# Fitting a minibinder to the helix and N-terminal loop of an SDR oxidoreductase

This site asks one binder surface to handle two kinds of chemistry. An extended loop mixes lysines with hydrophobic residues, while a nearby helix and short strands present largely aliphatic side chains. The target is an SDR family NAD(P)-dependent oxidoreductase from Pentapetalae, and the binder is an 82-residue minibinder rich in β-strands. All structures and binding outcomes here are computed predictions, not measurements.

Target sequence: MKCKIPIKSRHVFITGGSSGIGLALAHQAASEGARVSILARSIDKLEEARNYIQLSTGVDVAVFAADVRDYDAVSKAVEDAGPIDVLVVNQGVFVPGSWRSRD

Starting binder: GVQAIVFEKGYFYIETFTLERLDDGTLIFRSNDGDVDITLYKDDSVDYRFKDDPETKRARALLRDENGFVVNLDGYHYITFL

Predicted structure:
């Protein structure tokens, strides 16, 4: 069963979001009106990605410098980001159940 | 299964696919609900067919790397495979 979720103002958190496929996803989500957070190892690449998305979409992107293999660092970043509607990680996408029943 | 996030003009959803890898490098993604089949070729060209459409149509991957790819189907389905 396919559950379509309105993207506007939803919080999408993306690991690996500073380059490649993750950056493309972050950019698309922002362009559709999502609130976007990205996590990656390099603060320099994160700032470049934030600037690129801001210039092209007008959306501010929250950035979190961490290694995805460091569970404690990722857990802290997720906590610091606030409530998340969509979590995208290298091995999949998670939509917490409380958000999927919109309406 | 392989997951993709699909954007449809202001909405998104998660689609799960079964992946078949052919010897020539062709990748075939069949959605588990049968809604769409997507074939990605080594040259980044894409064939796709929605369940209710008899026509196989063509696209091109917007971005591809060792982890996944991005494609816009028909101008309405922006799909990211990670």
């Amino acid at each position: 069963m396919k559950c379509k979720i309105p993207i506007k103002s939803r919080h999408v958190f993306i690991t690996g979001g500073s380059s490649g496929i993750g950056l493309a996803l972050a950019h698309q989500a922002a362009s559709e009106g999502a609130r976007v957070s990205i996590l990656a190892r390099s603060i320099d690449k994160l700032e470049e990605a934030r600037n690129y998305i801001q210039l092209s979409t007008g959306v501010d992107v929250a950035v979190f410098a961490a290694d995805v293999r460091d569970y404690d660092a990722v857990s802290k970043a997720v906590e610091d980001a606030g409530p998340i509607d969509v979590l995208v990680v290298n091995q999949g996408v998670f939509v917490p159940g409380s958000w999927r029943s919109r309406d | 299964g392989v997951q993709a996030i699909v954007f449809e003009k202001g909405y998104f959803y998660i689609e799960t696919f079964t992946l078949e890898r052919l010897d020539d490098g062709t990748l075939i993604f069949r959605s588990n609900d049968g809604d769409v089949d997507i074939t990605l070729y080594k040259d980044d060209s894409v064939d796709y067919r929605f369940k209710d459409d008899p026509e196989t149509k063509r696209a091109r991957a917007l971005l591809r790397d060792e982890n996944g790819f991005v494609v816009n189907l028909d101008g309405y389905h922006y799909i990211t495979f990670l």

Substitutions always refer to the binder. Each variant is built on the best design so far and compared with it.

## The first hairpin and the acidic residues

The first variant is E8I/G10E/E15F. Binder Glu8 and Glu15 form salt bridges with target Lys4 and Lys2, respectively, and the Gly10 backbone hydrogen-bonds to target Ile7 and Glu32. The combination is predicted to make a much looser binder than the starting design. No reliable complex emerges. Lost charge pairing could be responsible, as could an acid placed in the turn near target Glu32.

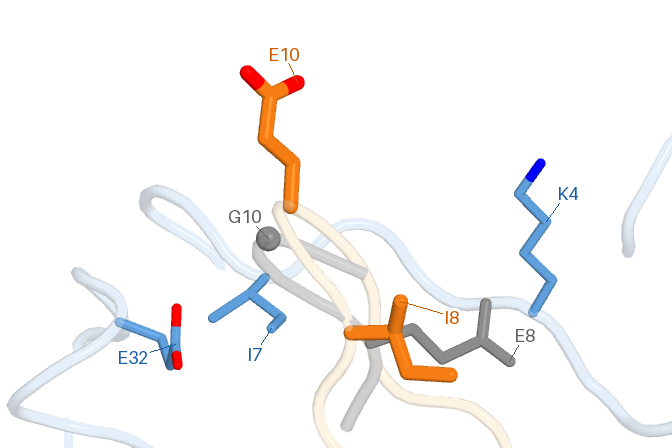
G10E and E8I near target Lys4, Ile7 and Glu32, with old side chains gray, new ones orange and target residues blue. Only one of the repeated predictions is pictured each time, with dashes for its possible hydrogen bonds; a bond that most other predictions lack is treated as absent in the text.

E8M replaces only the binder glutamate that pairs with target Lys4. With it in place, predicted binding is stronger than for the starting design, and the substitution is carried forward. Met8 makes no lasting target contact, but binder Ile79 gains contact with target Leu25, and His77 with target Gln28. The salt bridge appears dispensable, and the benefit may come indirectly from how the sheet settles against the helix.

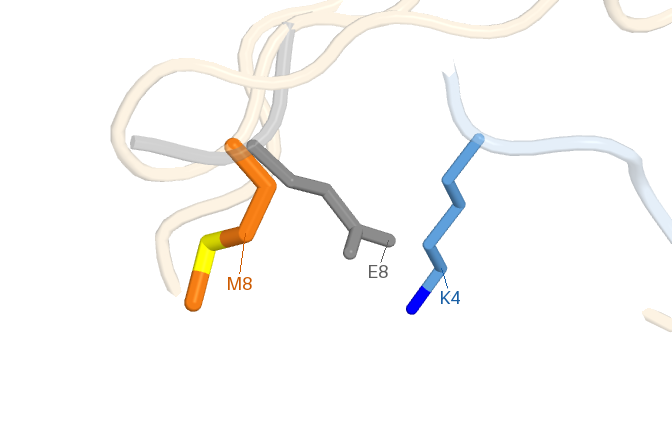
E8M beside target Lys4.

In D35S/D65H/N67M, the outgoing Asp35 forms a salt bridge with target Lys2, Asp65 rests against target Ile21, and Asn67 grazes that same isoleucine. When modeled, the set appears to impair binding severely. It yields no dependable pose. Serine cannot replace the charge facing target Lys2, though the other substitutions may contribute.

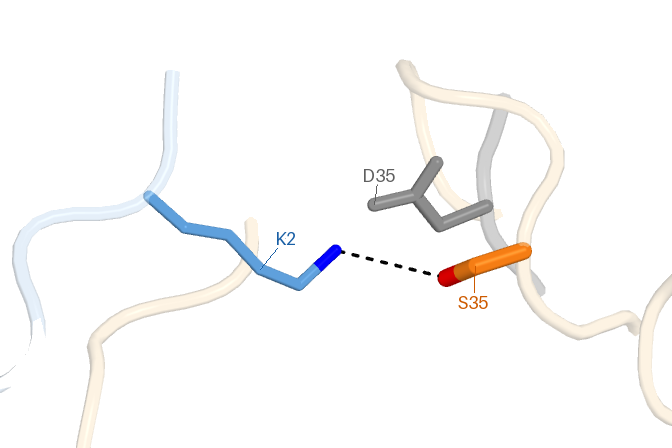
D35S beside target Lys2.

## Strand 9 and the target helix

M8D/D44N/I79Y changes binder Met8 and Asp44, neither in steady contact with the target, and Ile79, which lies against target Leu25 and Gln28. In the prediction, this variant hurts binding. Asp8 restores the salt bridge to target Lys4, but Tyr79 makes no sustained contact and the binder shifts. Losing the aliphatic contact with the helix may outweigh the recovered charge pair.

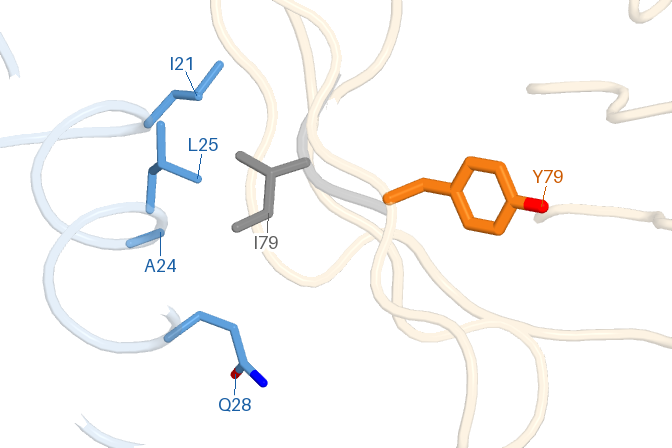
I79Y with target Ile21, Ala24, Leu25 and Gln28.

Next comes Y11F/D35R/N67I. Binder Tyr11 lies along target Lys4, Ile5 and Pro6, Asp35 pairs with target Lys2, and Asn67 brushes target Ile21. Introduced together, these substitutions are predicted to impair binding greatly. The complex cannot be placed with confidence. An arginine facing a lysine offers a plausible repulsion, but its effect is not isolated.

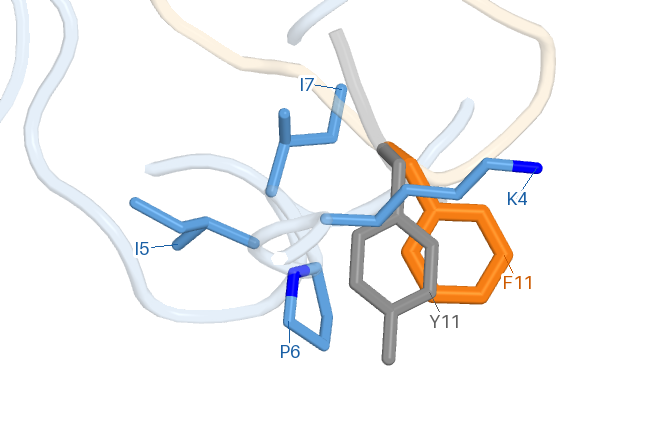
Y11F with target Lys4, Ile5, Pro6 and Ile7.

I79F alone replaces the binder isoleucine touching target Leu25 and Gln28. It likely makes a much looser binder than the best design so far, according to the model. Phe79 finds no steady partner, while binder His77 loses target Gln28 and Phe81 loses target Ile21. In this background, the ring seems to disturb how strand 9 meets the helix.

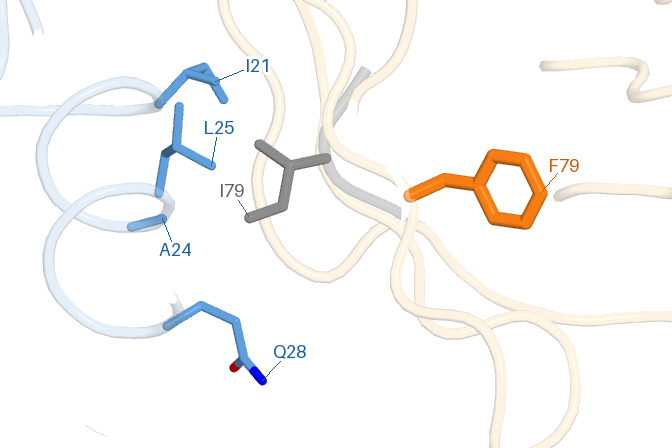
I79F with target Ile21, Ala24, Leu25 and Gln28.

M8E/V70A/I79Y alters the uncontacted Met8, the Val70 that skims target Ile21 and Ala24, and again Ile79 against target Leu25 and Gln28. With these in place, computed binding is weaker than for the best design so far. Glu8 pairs with target Lys4, Ala70 only grazes target Ile21, and Tyr79 stays disengaged. Once more, the restored salt bridge does not seem to compensate for altered helix packing.

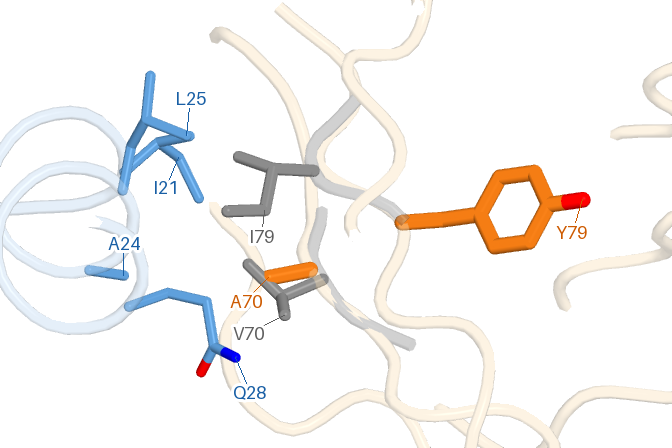
I79Y and V70A with target Ile21, Ala24, Leu25 and Gln28.

Y76E changes a strand 9 tyrosine with no persistent target contact. In the model, it appears to impair binding sharply. Glu76 also makes no steady contact, yet neighboring His77 and Ile79 lose their hold on the target helix. Tyr76 may support the local shape of the binder sheet, an effect that direct contacts would not reveal.

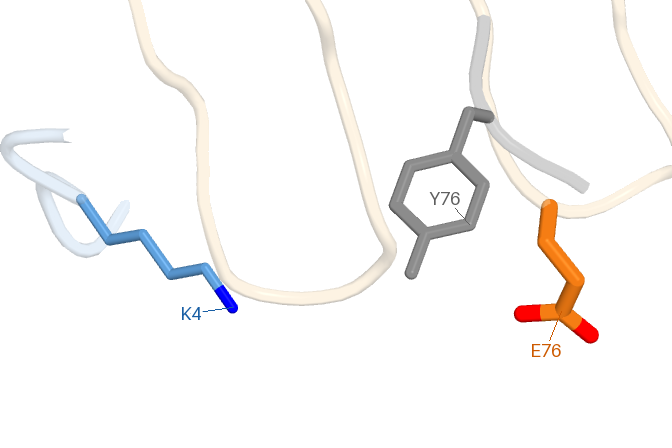
Y76E and target Lys4.

## The target's N-terminal loop and the helix flank

In F7M/Y11F/E15L, binder Phe7 starts out against target Ile7, Leu25, Gln28 and Ala29, Tyr11 along target Lys4 through Pro6, and Glu15 paired with target Lys2. The set is predicted to hurt binding badly. Met7 misses target Leu25, Phe11 keeps the tyrosine's partners, and Leu15 touches target Lys2 without countering its charge. Binder Gly10 also loses its hydrogen bond to target Glu32, so several polar and nonpolar losses may add up.

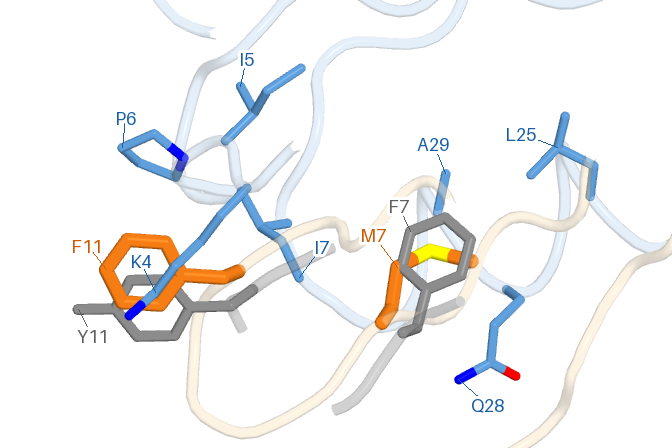
F7M and Y11F with target Lys4 through Ile7, Leu25, Gln28 and Ala29.

Y13A/D33E/H77Y replaces Tyr13, which lies against target Lys2 and Lys4, Asp33, which forms a salt bridge with target Lys2, and His77, which touches target Gln28. These substitutions impair predicted binding. Tyr77 keeps the histidine's partner, but Ala13 only brushes target Cys3 and Glu33 makes just passing contact with target Lys2. The lysines probably benefit from both an aromatic surface and an acid of the proper reach.

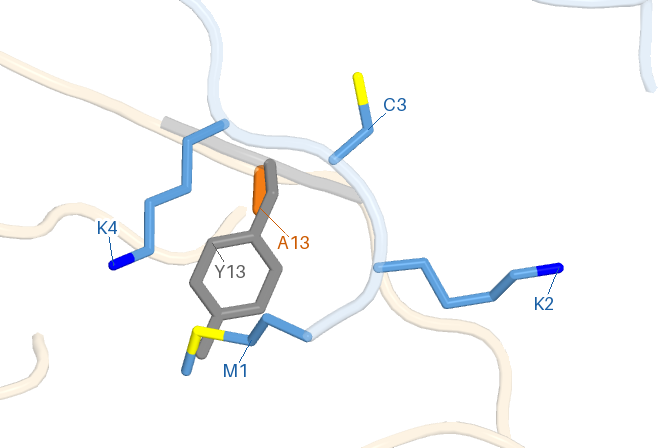
Y13A with target Met1, Lys2, Cys3 and Lys4.

V70R replaces a binder valine in light contact with target Ile21 and Ala24. It is expected to make a far looser binder than the best design so far. Arg70 hydrogen-bonds to target Gln28, but binder Asp65 loses target Ile21 and Ile79 loses target Gln28. A long, charged side chain seems to cost more on this aliphatic surface than its hydrogen bond returns.

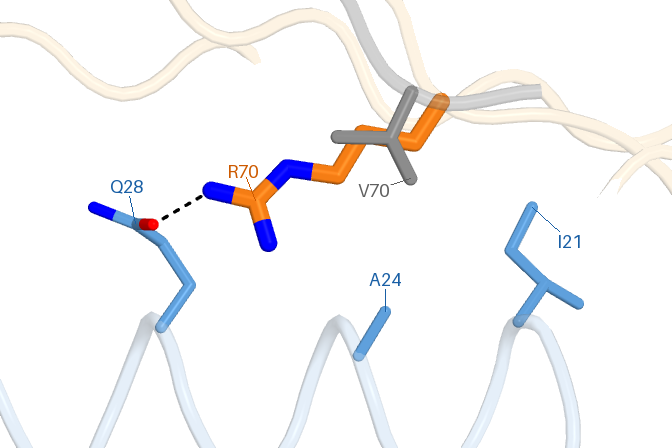
V70R with target Ile21, Ala24 and Gln28.

K9Y/G10D/D33R alters Lys9, which grazes target Glu32, Gly10, whose backbone bonds to target Ile7 and Glu32, and Asp33, a partner of target Lys2. With this set, modeled binding is much weaker than for the best design so far. Tyr9 remains peripheral, and Asp10 keeps the bond to target Ile7 but not to Glu32. Arg33 turns to target Met1, and binder Glu15 loses its salt bridge to target Lys2. Like charges may be clashing at both spots.

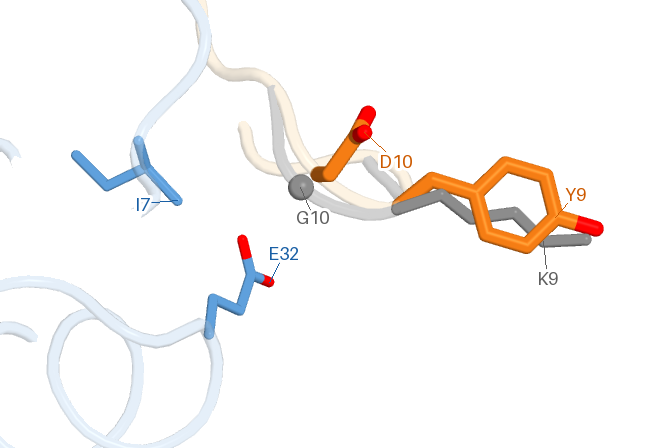
G10D and K9Y with target Ile7 and Glu32.

## The hydrophobic patch and its rim

F7L/F12Y/I79F changes Phe7, against target Ile7, Leu25, Gln28 and Ala29, and Ile79, against target Leu25 and Gln28. It also changes Phe12, which touches target Ile5, Ile7 and Val86 and pairs its backbone with target Ile5. When modeled, the combination appears to enhance binding, and all three substitutions join E8M in the best design so far.

Leu7 retains target Gln28 and Ala29, Tyr12 preserves the phenylalanine's contacts, and Phe79 still lacks a steady partner. The backbone of binder Lys9 gains a hydrogen bond to target Glu32. Since I79F alone was strongly unfavorable, its effect seems to depend on its surroundings. The smaller Leu7 may make room for it, but the contacts do not establish this.

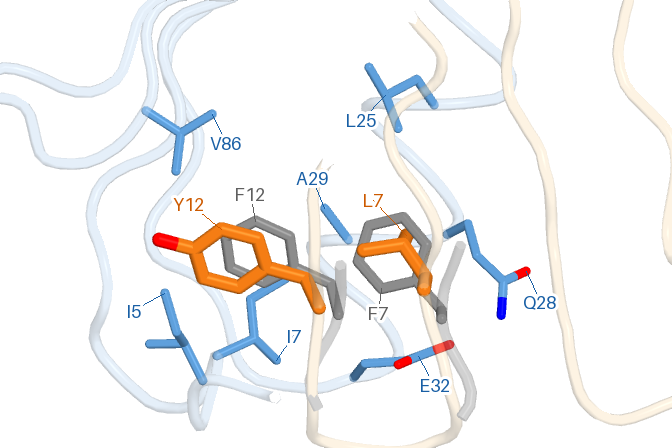
F12Y and F7L with target Ile5, Ile7, Leu25, Gln28, Ala29, Glu32 and Val86.

L82I changes the binder's C-terminal leucine, which touches target Ile21 and Val88. It is predicted neither to help nor to hurt binding, and is not kept. Ile82 holds the same partners and adds a backbone hydrogen bond to target Gln91. Either aliphatic shape seems adequate here, and the extra bond brings no evident gain.

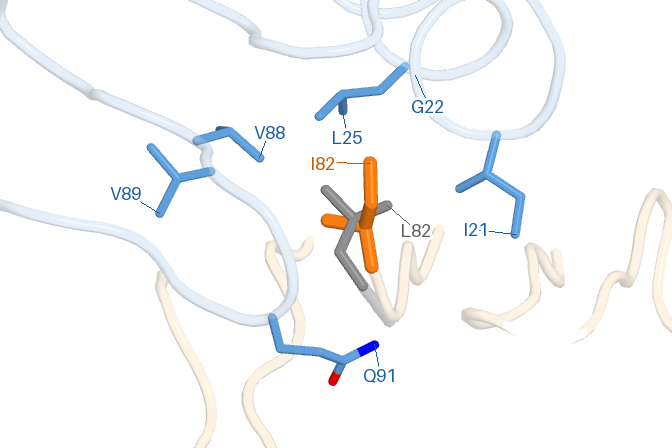
L82I with target Ile21, Leu25, Val88 and Gln91.

In Q3R/L7I/Y12F, the outgoing Gln3 skims target Val93, Leu7 contacts target Gln28 and Ala29, and Tyr12 sits against target Ile5, Ile7 and Val86. Together, the substitutions impair computed binding. Arg3 only brushes target Gln91 through Val93, Ile7 adds contacts with target Ile7 and Glu32, and Phe12 trades side-chain contact with target Ile5 for Val93. Binder Lys9 loses its hydrogen bond and Leu82 loses target Val88, suggesting a less favorable fit overall.

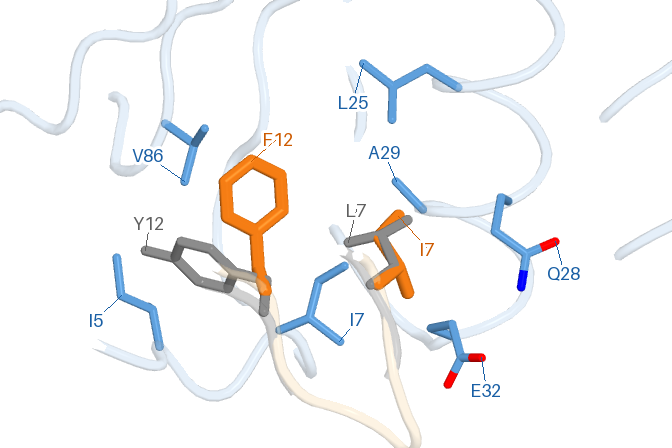
Y12F and L7I with target Ile5, Ile7, Leu25, Gln28, Ala29, Glu32 and Val86.

L7A/Y11F/L82I replaces Leu7 against target Gln28 and Ala29, Tyr11 along target Lys4 through Pro6, and Leu82 against target Ile21 and Val88. The prediction is a much looser binder than the best design so far. No trustworthy pose is found. Because L82I alone was neutral, suspicion falls on the space left by Ala7, the missing hydroxyl at position 11, or both.

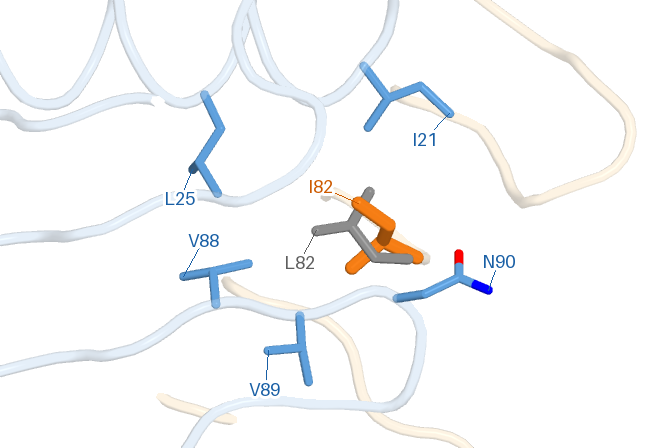
L82I with target Ile21, Leu25, Val88, Val89 and Asn90.

G1S/D65E/T80V changes Gly1, which has no steady target contact, Asp65, against target Ile21, and Thr80, against target Leu25. With these in place, predicted binding is stronger than for the best design so far, and all are carried forward. Ser1 stays uninvolved, Glu65 skims target Gly20 and Ile21, and Val80 only grazes target Ile21. However, binder Leu7 now reaches target Leu25, and Phe79 engages target Ala24 and Leu25. Better seating against the helix may explain the gain, though no single substitution can be credited.

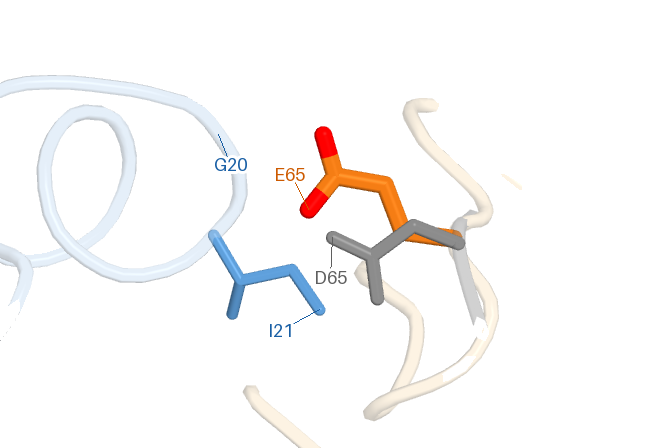
D65E with target Gly20 and Ile21.

Y12V/E15W/Y76D replaces Tyr12 against target Ile5, Ile7 and Val86, Glu15 paired with target Lys2, and Tyr76, now lightly touching target Lys4. The modeled variant appears to impair binding heavily. Val12 keeps the backbone bond to target Ile5, but its side chain reaches only target Ile7. Trp15 touches target Lys2 without a salt bridge, and Asp76 has no steady partner. Reduced packing, lost charge pairing and another acid at position 76 could all contribute.

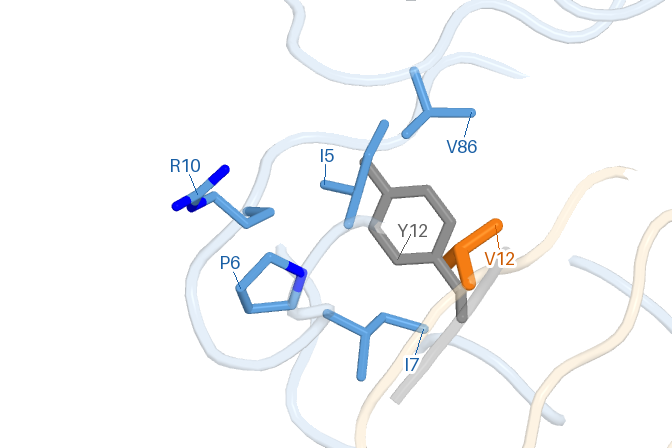
Y12V with target Ile5, Pro6, Ile7, Arg10 and Val86.

## What this target asks of a binder

The best design overall carries G1S/F7L/E8M/F12Y/D65E/I79F/T80V. Its interface is confidently modeled, and its predicted binding is far stronger than that of the starting design.

Final binder: SVQAIVLMKGYYYIETFTLERLDDGTLIFRSNDGDVDITLYKDDSVDYRFKDDPETKRARALLREENGFVVNLDGYHYFVFL

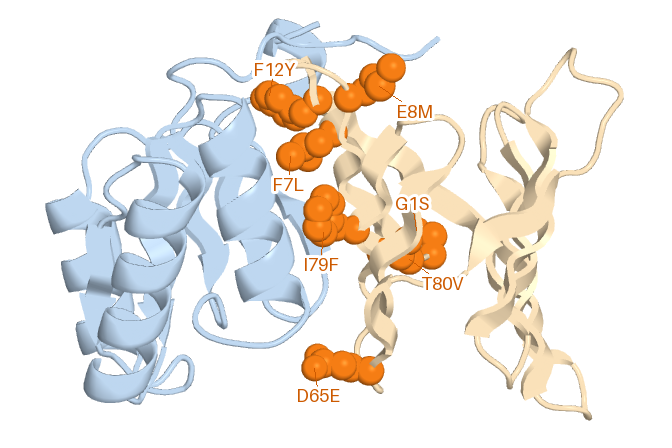
The final complex, with the target pale blue, the binder pale orange and side chains that differ from the start as orange spheres.

Along the target's N-terminal loop, the predictions favor backbone pairing through binder Gly10 and position 12, with tyrosines at 11, 12 and 13 covering the loop's side chains. They also favor Glu15, Asp33 and Asp35 around target Lys2. Every variant altering Gly10, Tyr11 or those acids fares worse, although always alongside other substitutions. Target Lys4 needs no acidic partner at binder position 8, where methionine is preferred.

Against the helix and strands, the predictions favor hydrophobic side chains of matched size. Binder Ile5, Leu7 and Phe79 meet target Leu25, while Leu63, Val70 and Phe81 meet target Ile21, and Ile14 meets target Val93. Position 82 accepts leucine or isoleucine. Phe79 is favored only together with accompanying changes, so these positions are best judged as a group.

The predictions argue against positive charge near target Lys2, acids in place of binder Gly10 or Tyr76, arginine at 70, and very small side chains at 7 or 13. An added hydrogen bond or salt bridge is not favored when it comes at the expense of packing against the helix.